Side-chain substitutions in a minibinder against a bacterial tail assembly chaperone

The surface that the binder covered on its target, a bacterial tail assembly chaperone, was largely helical. A leucine-rich hydrophobic patch lay between arginines on one flank and acidic residues on the other, with a short glycine-containing loop and the target's C-terminus close by. The binder was a helical miniprotein of 72 residues.

Target sequence: MYIHLDTKEYPVTEVDIRERHPNTMFGMPFIPTEHYVPVEPSETPTYDAHTQKPIEIEPIEIEGVWRQQWAVVPLTAEELAELQRQREAEAAALVPKSCTRRQGRLALLAYGLLDDAESAIVAITDAAAKREAQIEYEADTWERSNPFLASLWTQLGGTPQSLDEAFALAVTL

Starting binder sequence: QSAPSDEQRARIVDRLVRELAKQPPTPETYITAFREAVAQIRRENPGMTEEEAEELAIELVREARERLRAAQ

Computed backbone of the complex, before any changes:
Amino acid sequence: MYIHLDTKEYPVTEVDIRERHPNTMFGMPFIPTEHYVPVEPSETPTYDAHTQKPIEIEPIEIEGVWRQQWAVVPLTAEELAELQRQREAEAAALVPKSCTRRQGRLALLAYGLLDDAESAIVAITDAAAKREAQIEYEADTWERSNPFLASLWTQLGGTPQSLDEAFALAVTL
Amino acid sequence: QSAPSDEQRARIVDRLVRELAKQPPTPETYITAFREAVAQIRRENPGMTEEEAEELAIELVREARERLRAAQ
Repeated sequence: MYIHLDTKEYPVTEVDIRERHPNTMFGMPFIPTEHYVPVEPSETPTYDAHTQKPIEIEPIEIEGVWRQQWAVVPLTAEELAELQRQREAEAAALVPKSCTRRQGRLALLAYGLLDDAESAIVAITDAAAKREAQIEYEADTWERSNPFLASLWTQLGGTPQSLDEAFALAVTL
Repeated sequence: QSAPSDEQRARIVDRLVRELAKQPPTPETYITAFREAVAQIRRENPGMTEEEAEELAIELVREARERLRAAQ
């Protein structure tokens, strides 16, 4: 990267200089014309990627050498929201979409909820709702997206996050 | 044989209660207890299929959990 000494324009790339001077022969290595001075790169500062980002600020001249400068600034509210959405999407992609009934029952056993789950189904008073719950519970494959399983898990004191964890456990069984 | 005796079932449940009482159980603790119960059932009932032993082990782990809850 280069700085233009007269205008203080920065950054200026080798490509920019060549485009501005199409009839100039530049040597190997590339040596710019008299008004452009190289800016020496500096290491990016340490920062907390969860809350901060580095930004480049105006370079400084020290002892005849121009150096790249950095600042660490907080992420904006929009940037924090986007980072959270990306983390949620990555976490969701890791959640298994299904398990077998055997695996699901073993997971319920492991959480100490198997009796409570089966008792909750028995306790359903509406005959049509009870029959539907029995059909879903007896299915050979349990889907993470199944609203019956989500509703049952919530009734047992669970959250969507702990249901994800339960499915992650189930597929290992 | 058709099914394990009441005495055999009681021994397995007593063992499970002791093991699960040692510390607050985690999902891993319950899975370990389940697998040990399956192994014990199959050793003591070699004609039983793995599926049959697993269903019995689930029943016995549930019973052990209920006894722990009742004891507070």

All structures here were modeled, so every effect on binding is a prediction and none is a measurement.

In the starting model, helix 2 of the binder laid Pro27, Tyr30, Ile31 and Phe34 across target residues Leu106, Leu109, Ala110, Tyr111 and Leu173. Helix 3 added Ile58 and Val61 to this patch and supplied the charged residues Glu54, Glu55, Arg62, Arg65 and Arg69 around it. Each candidate was made from the best binder so far, called the parent sequence, and was compared with it.

1. Arg35His left the predicted binding about the same. Arg35, in helix 2 of the binder, only grazed target Thr172 and Leu173, and histidine made no lasting contact with the target. A side chain so marginal to the interface probably had little to lose. The starting design remained the parent sequence.

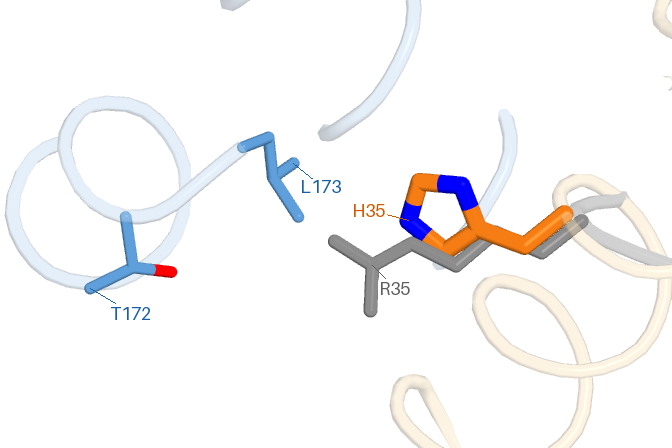
Arg35His near target Thr172 and Leu173, with the old side chain in gray, the new one in orange and target residues in blue. Each close-up shows one of several predicted models, with close polar atoms joined by dashes; the discussion ignores those that don't recur across predictions.

2. Val61Arg was strongly disfavored by the calculation. Val61, in helix 3, had rested against target Leu109, whereas the candidate could not be placed on the target with any confidence. There were thus no reliable new contacts to interpret, but a long, charged side chain is a poor match for a small hydrophobic site, where it would have to shed water without a compensating partner. Valine was retained.

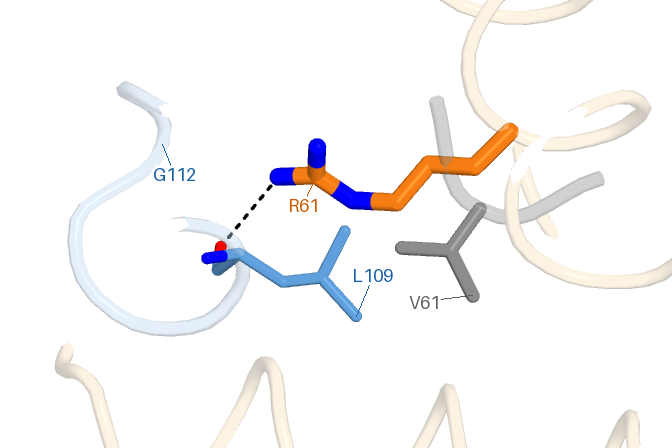
Val61Arg with target Leu109 and Gly112.

3. Phe34Trp and Arg62Met together made the candidate more likely to bind, by the model. In helix 2, tryptophan covered target Leu106 and Leu109 as phenylalanine had, and nearby binder Ile31 gained contact with Leu106. In helix 3, methionine stayed against target Leu114 and Asp115, giving up arginine's salt bridges to Asp115 and Glu118 but also removing a positive charge from beside target Arg105. Either fuller coverage by the larger ring or relief of repulsion might have helped, and this candidate could not separate them. Both substitutions entered the parent sequence.

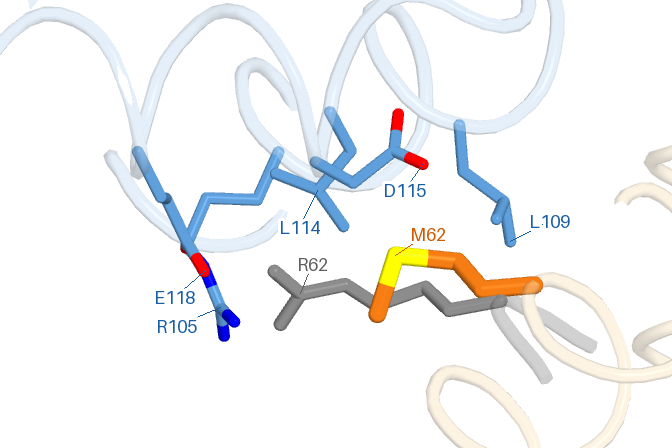
Arg62Met among target Arg105, Leu109, Leu114, Asp115 and Glu118.

4. The predicted effect of Glu54Gln was strongly negative. Glu54, in helix 3, had formed a salt bridge with target Arg102; glutamine offered only a hydrogen bond, and binder Ile31 lost its contact with target Leu106. Since glutamate and glutamine are nearly the same size and shape, the result suggested that the negative charge itself mattered. The substitution was dropped.

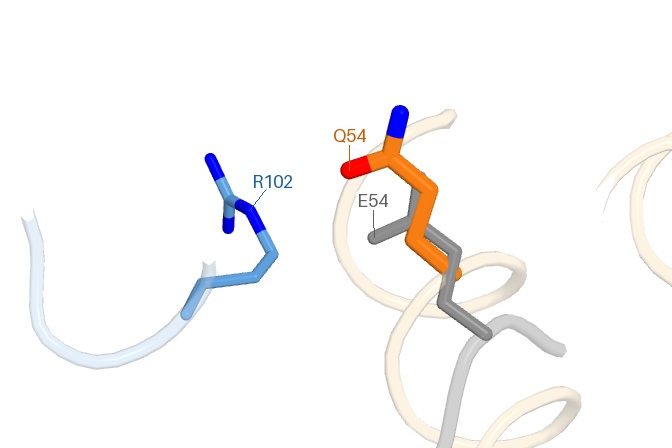
Glu54Gln opposite target Arg102.

5. Glu54Gln combined with Glu55Asp was also much less likely to bind, by the model. Gln54 now scarcely reached target Arg102. Its neighbor in helix 3, shortened to aspartate, traded a salt bridge with target Arg105 for one with Arg102. Binder Ile31 also parted from target Leu106, and binder Trp34 from target Leu109. An acid at position 55 apparently could not stand in for the original arrangement, although the cost of Glu55Asp alone remained unknown. Both glutamates stayed.

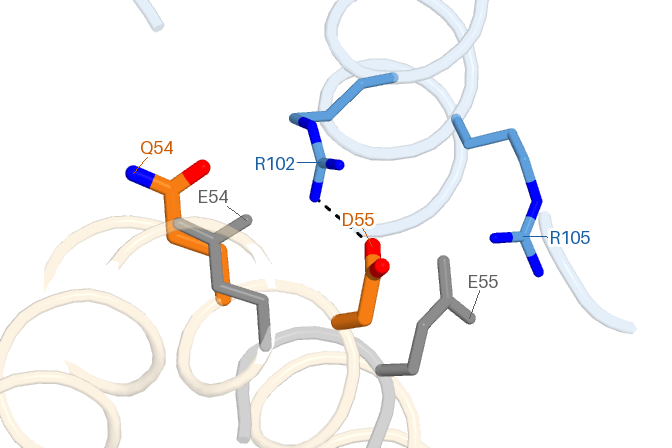
Glu54Gln and Glu55Asp with target Arg102 and Arg105.

6. Arg65Gln was favored by the calculation. In the parent sequence, this helix 3 arginine lay against target Gly112, hydrogen-bonded to its backbone and formed a salt bridge with target Asp115. Glutamine instead made a hydrogen bond to the backbone of target Leu109, while binder Arg69 took over the bond to Gly112. The shorter, neutral side chain may have allowed a better fit to the target's exposed backbone, enough to outweigh the lost salt bridge. Gln65 was carried forward.

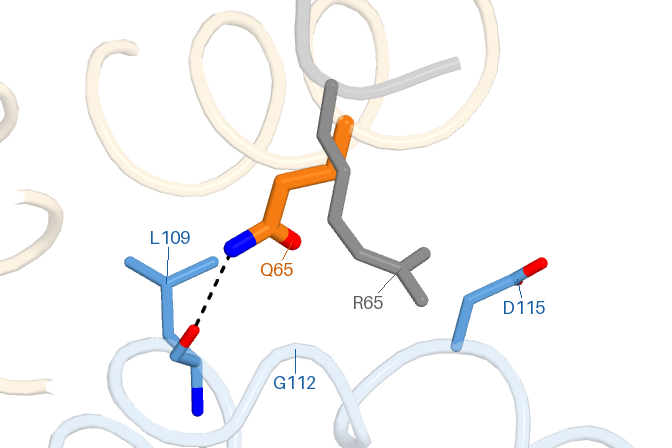
Arg65Gln beside target Leu109, Gly112 and Asp115.

7. Pro27Tyr had a large negative predicted effect. Pro27, in helix 2, sat against target Ala110 and Tyr111, and tyrosine kept those contacts while also reaching target Leu169. The contacts alone therefore did not explain the loss. Proline's compact ring may have suited the available space, or its restricted backbone may have helped to set the shape of the helix. The parent sequence kept proline.

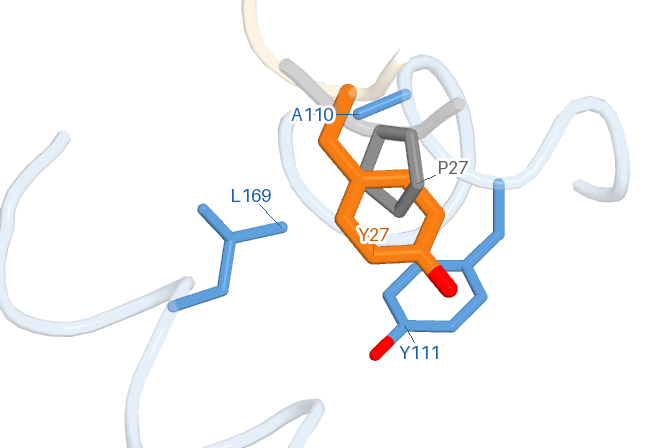
Pro27Tyr with target Ala110, Tyr111 and Leu169.

8. With Glu55Lys and Arg69Tyr, the candidate was far less likely to bind, by the model. In helix 3 of the parent sequence, Glu55 had paired with target Arg105, while Arg69 had paired with target Asp116 and hydrogen-bonded to the Gly112 backbone. The candidate yielded no trustworthy bound arrangement. Placing lysine opposite an arginine would plausibly turn attraction into repulsion, but the bulky tyrosine could also have contributed. Neither substitution was kept.

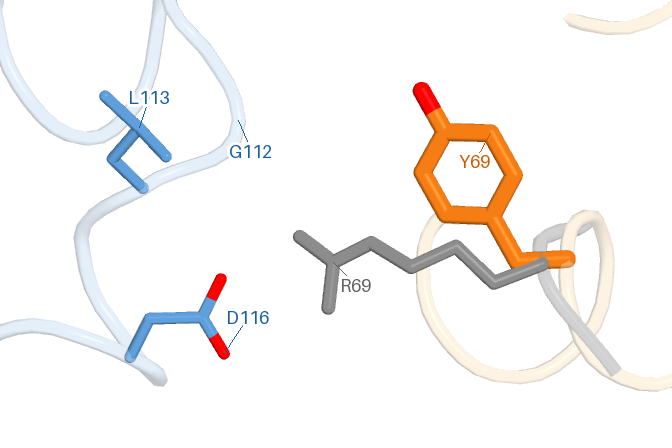
Arg69Tyr, with the candidate laid onto the earlier design's pose, near target Gly112, Leu113 and Asp116.

9. The predicted effect of Tyr30Glu with Arg69Lys was roughly neutral. In helix 2, glutamate leaned on target Ala110 as tyrosine had. In helix 3, lysine preserved both the salt bridge to target Asp116 and the hydrogen bond to the Gly112 backbone. Unless opposing effects canceled, position 30 did not need an aromatic ring and position 69 accepted either basic residue. The parent sequence was unchanged.

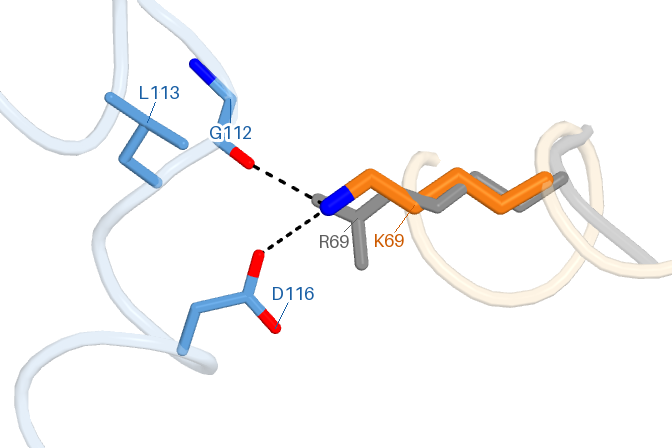
Arg69Lys near target Gly112, Leu113 and Asp116.

10. The calculation strongly disfavored Ile58Val with Gln65Tyr, both in helix 3. Ile58 had spanned target Leu106 and Leu109, but valine, one carbon smaller, reached only Leu109. Tyrosine lay against target Gly112 without glutamine's hydrogen bond to the Leu109 backbone, and binder Arg69 lost its bond to Gly112. Hydrophobic coverage and backbone bonding were thus reduced together, so the loss could not be assigned to either substitution. Both were discarded.

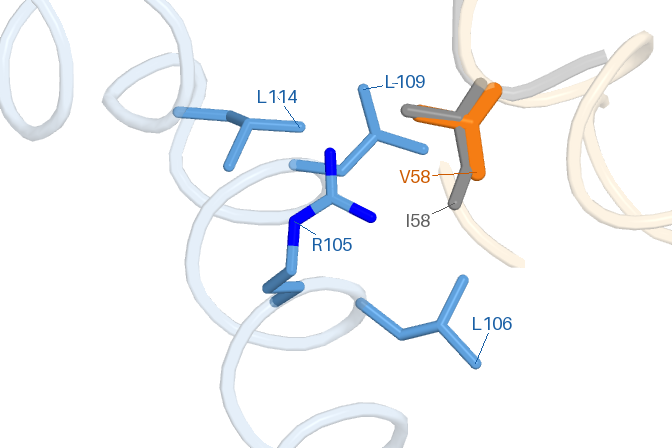
Ile58Val among target Arg105, Leu106, Leu109 and Leu114.

11. Arg69Leu was neither favored nor disfavored by the calculation. Arginine's salt bridge to target Asp116 and its hydrogen bond to the Gly112 backbone disappeared, and leucine found no stable contact in their place. These interactions, near the end of helix 3, evidently added little, perhaps because water competes well for polar groups at an interface edge. Arg69 remained in the parent sequence.

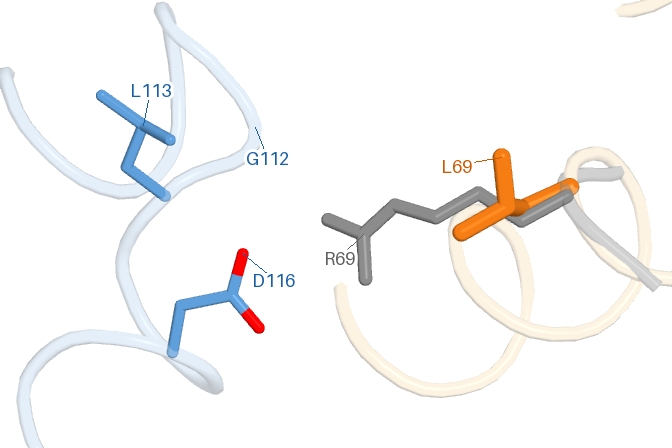
Arg69Leu with target Gly112, Leu113 and Asp116.

12. Met62Arg with Glu66Arg had a positive predicted effect. Back at position 62, arginine lay against target Leu114 and Asp115, as methionine had, and regained the salt bridges to Asp115 and Glu118, although it again approached target Arg105. One turn along helix 3, Glu66 had held a negative charge near target Asp115, and Arg66 replaced that repulsion with a salt bridge. The pair probably complemented the acidic flank better, though their separate shares were unresolved. The result also cautioned against crediting methionine for the gain in candidate 3. Both arginines joined the parent sequence.

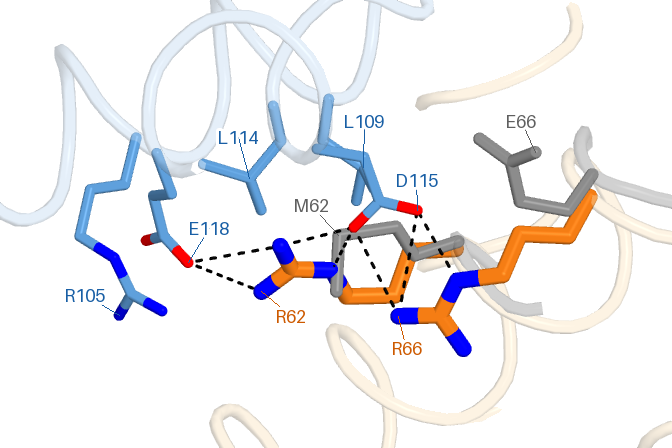
Met62Arg and Glu66Arg with target Arg105, Leu109, Leu114, Asp115 and Glu118.

13. Pro27Gln and Trp34Ile, both in helix 2, made binding much less likely, by the model. Glutamine kept proline's contacts with target Ala110 and Tyr111 and added Leu169, while isoleucine still met target Leu106 and Leu109. Elsewhere, binder Ile31 reached target Leu169, binder Glu54 settled against target Arg102, and binder Arg62 lost its close packing with target Asp115. These shifts gave no clear account of so large a loss. Removal of proline, as in candidate 7, or of the broad aromatic ring could have been responsible. Neither substitution was adopted.

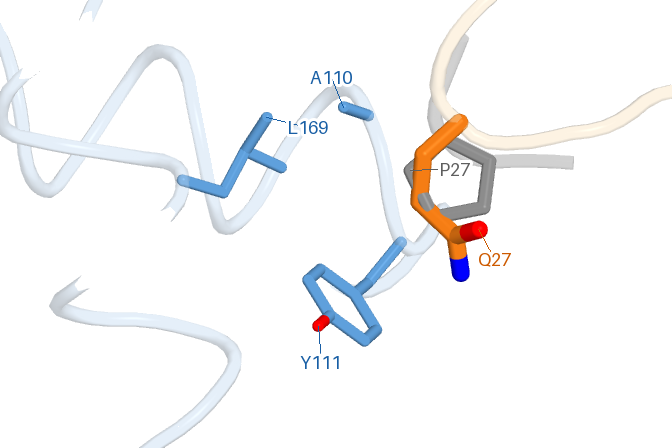
Pro27Gln beside target Ala110, Tyr111 and Leu169.

14. Asp6Pro with Asn45Asp produced no appreciable change in the prediction. Position 6 lay in helix 1 of the binder and position 45 in a loop, and neither engaged the target persistently before or after substitution. Their location outside the interface probably explained the tolerance. The parent sequence stood.

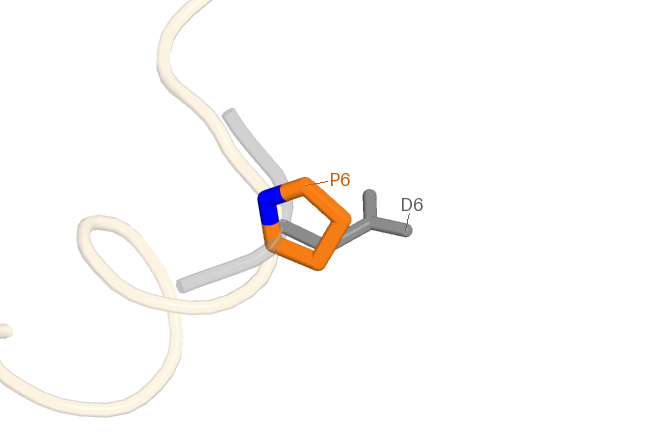
Asp6Pro, with no target residue close enough to be drawn.

15. The Ile31Leu candidate was about as likely to bind as the parent sequence, by the model. Leucine maintained this helix 2 position's contacts with target Ala110 and Leu173 and also touched Leu169. The two aliphatic isomers seemed to serve equally well, and the added contact brought no evident benefit. Isoleucine was retained.

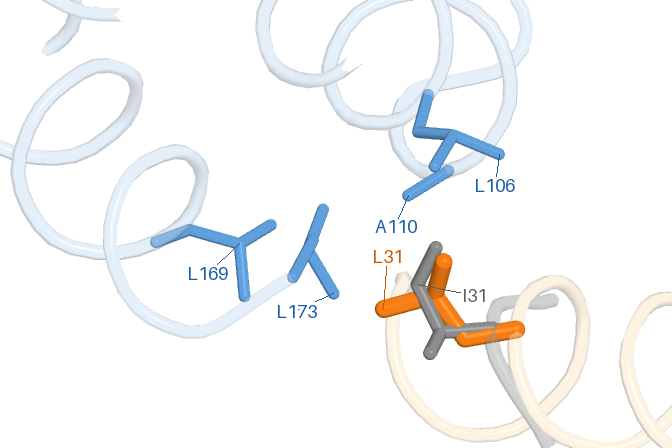
Ile31Leu among target Leu106, Ala110, Leu169 and Leu173.

16. Arg66Asn was disfavored by the calculation. The salt bridge from this helix 3 position to target Asp115 became a hydrogen bond from a shorter, neutral side chain. Because the substitution was made alone, it supported the inference that Arg66 contributed in its own right, probably through its charge and reach. Arginine was kept.

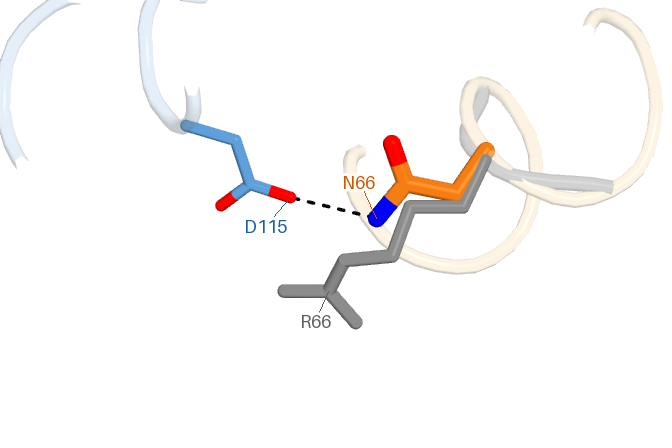
Arg66Asn opposite target Asp115.

The best design overall was candidate 12, which differed from the start by Phe34Trp, Arg65Gln and Glu66Arg, position 62 having returned to arginine. By the model, it was far more likely to bind than the starting design, and its interface was predicted with confidence.

Final binder sequence: QSAPSDEQRARIVDRLVRELAKQPPTPETYITAWREAVAQIRRENPGMTEEEAEELAIELVREAQRRLRAAQ

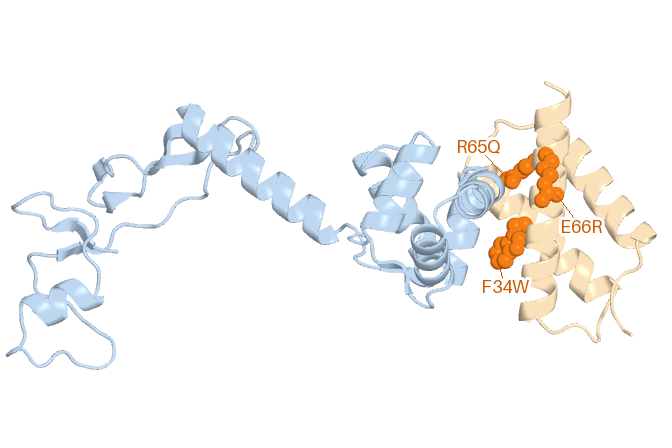
The whole final complex, with the target in pale blue, the binder in pale orange and the side chains that differ from the start as orange spheres.

Taken together, the predictions favored a binder that covered target Leu106 and Leu109 with hydrophobic side chains: tryptophan at position 34, isoleucine at 58 and a small nonpolar valine at 61. The evidence for the first two came only from paired substitutions. Beside target Ala110, proline was preferred at binder position 27, while either isoleucine or leucine served at 31.

Around this center, the predictions favored complementary charges, with binder Glu54 and Glu55 facing target Arg102 and Arg105, and binder Arg62 and Arg66 facing the acidic patch of Asp115 and Glu118. Position 65 did better with a glutamine that bonded to the target backbone than with arginine. Binder positions 6, 30, 35 and 45 tolerated the substitutions tried, and 69 accepted lysine or leucine. The changes to avoid, by the model, were a long charged residue at 61, a bulky replacement for proline at 27, and a neutral amide in place of the charge at 54 or 66.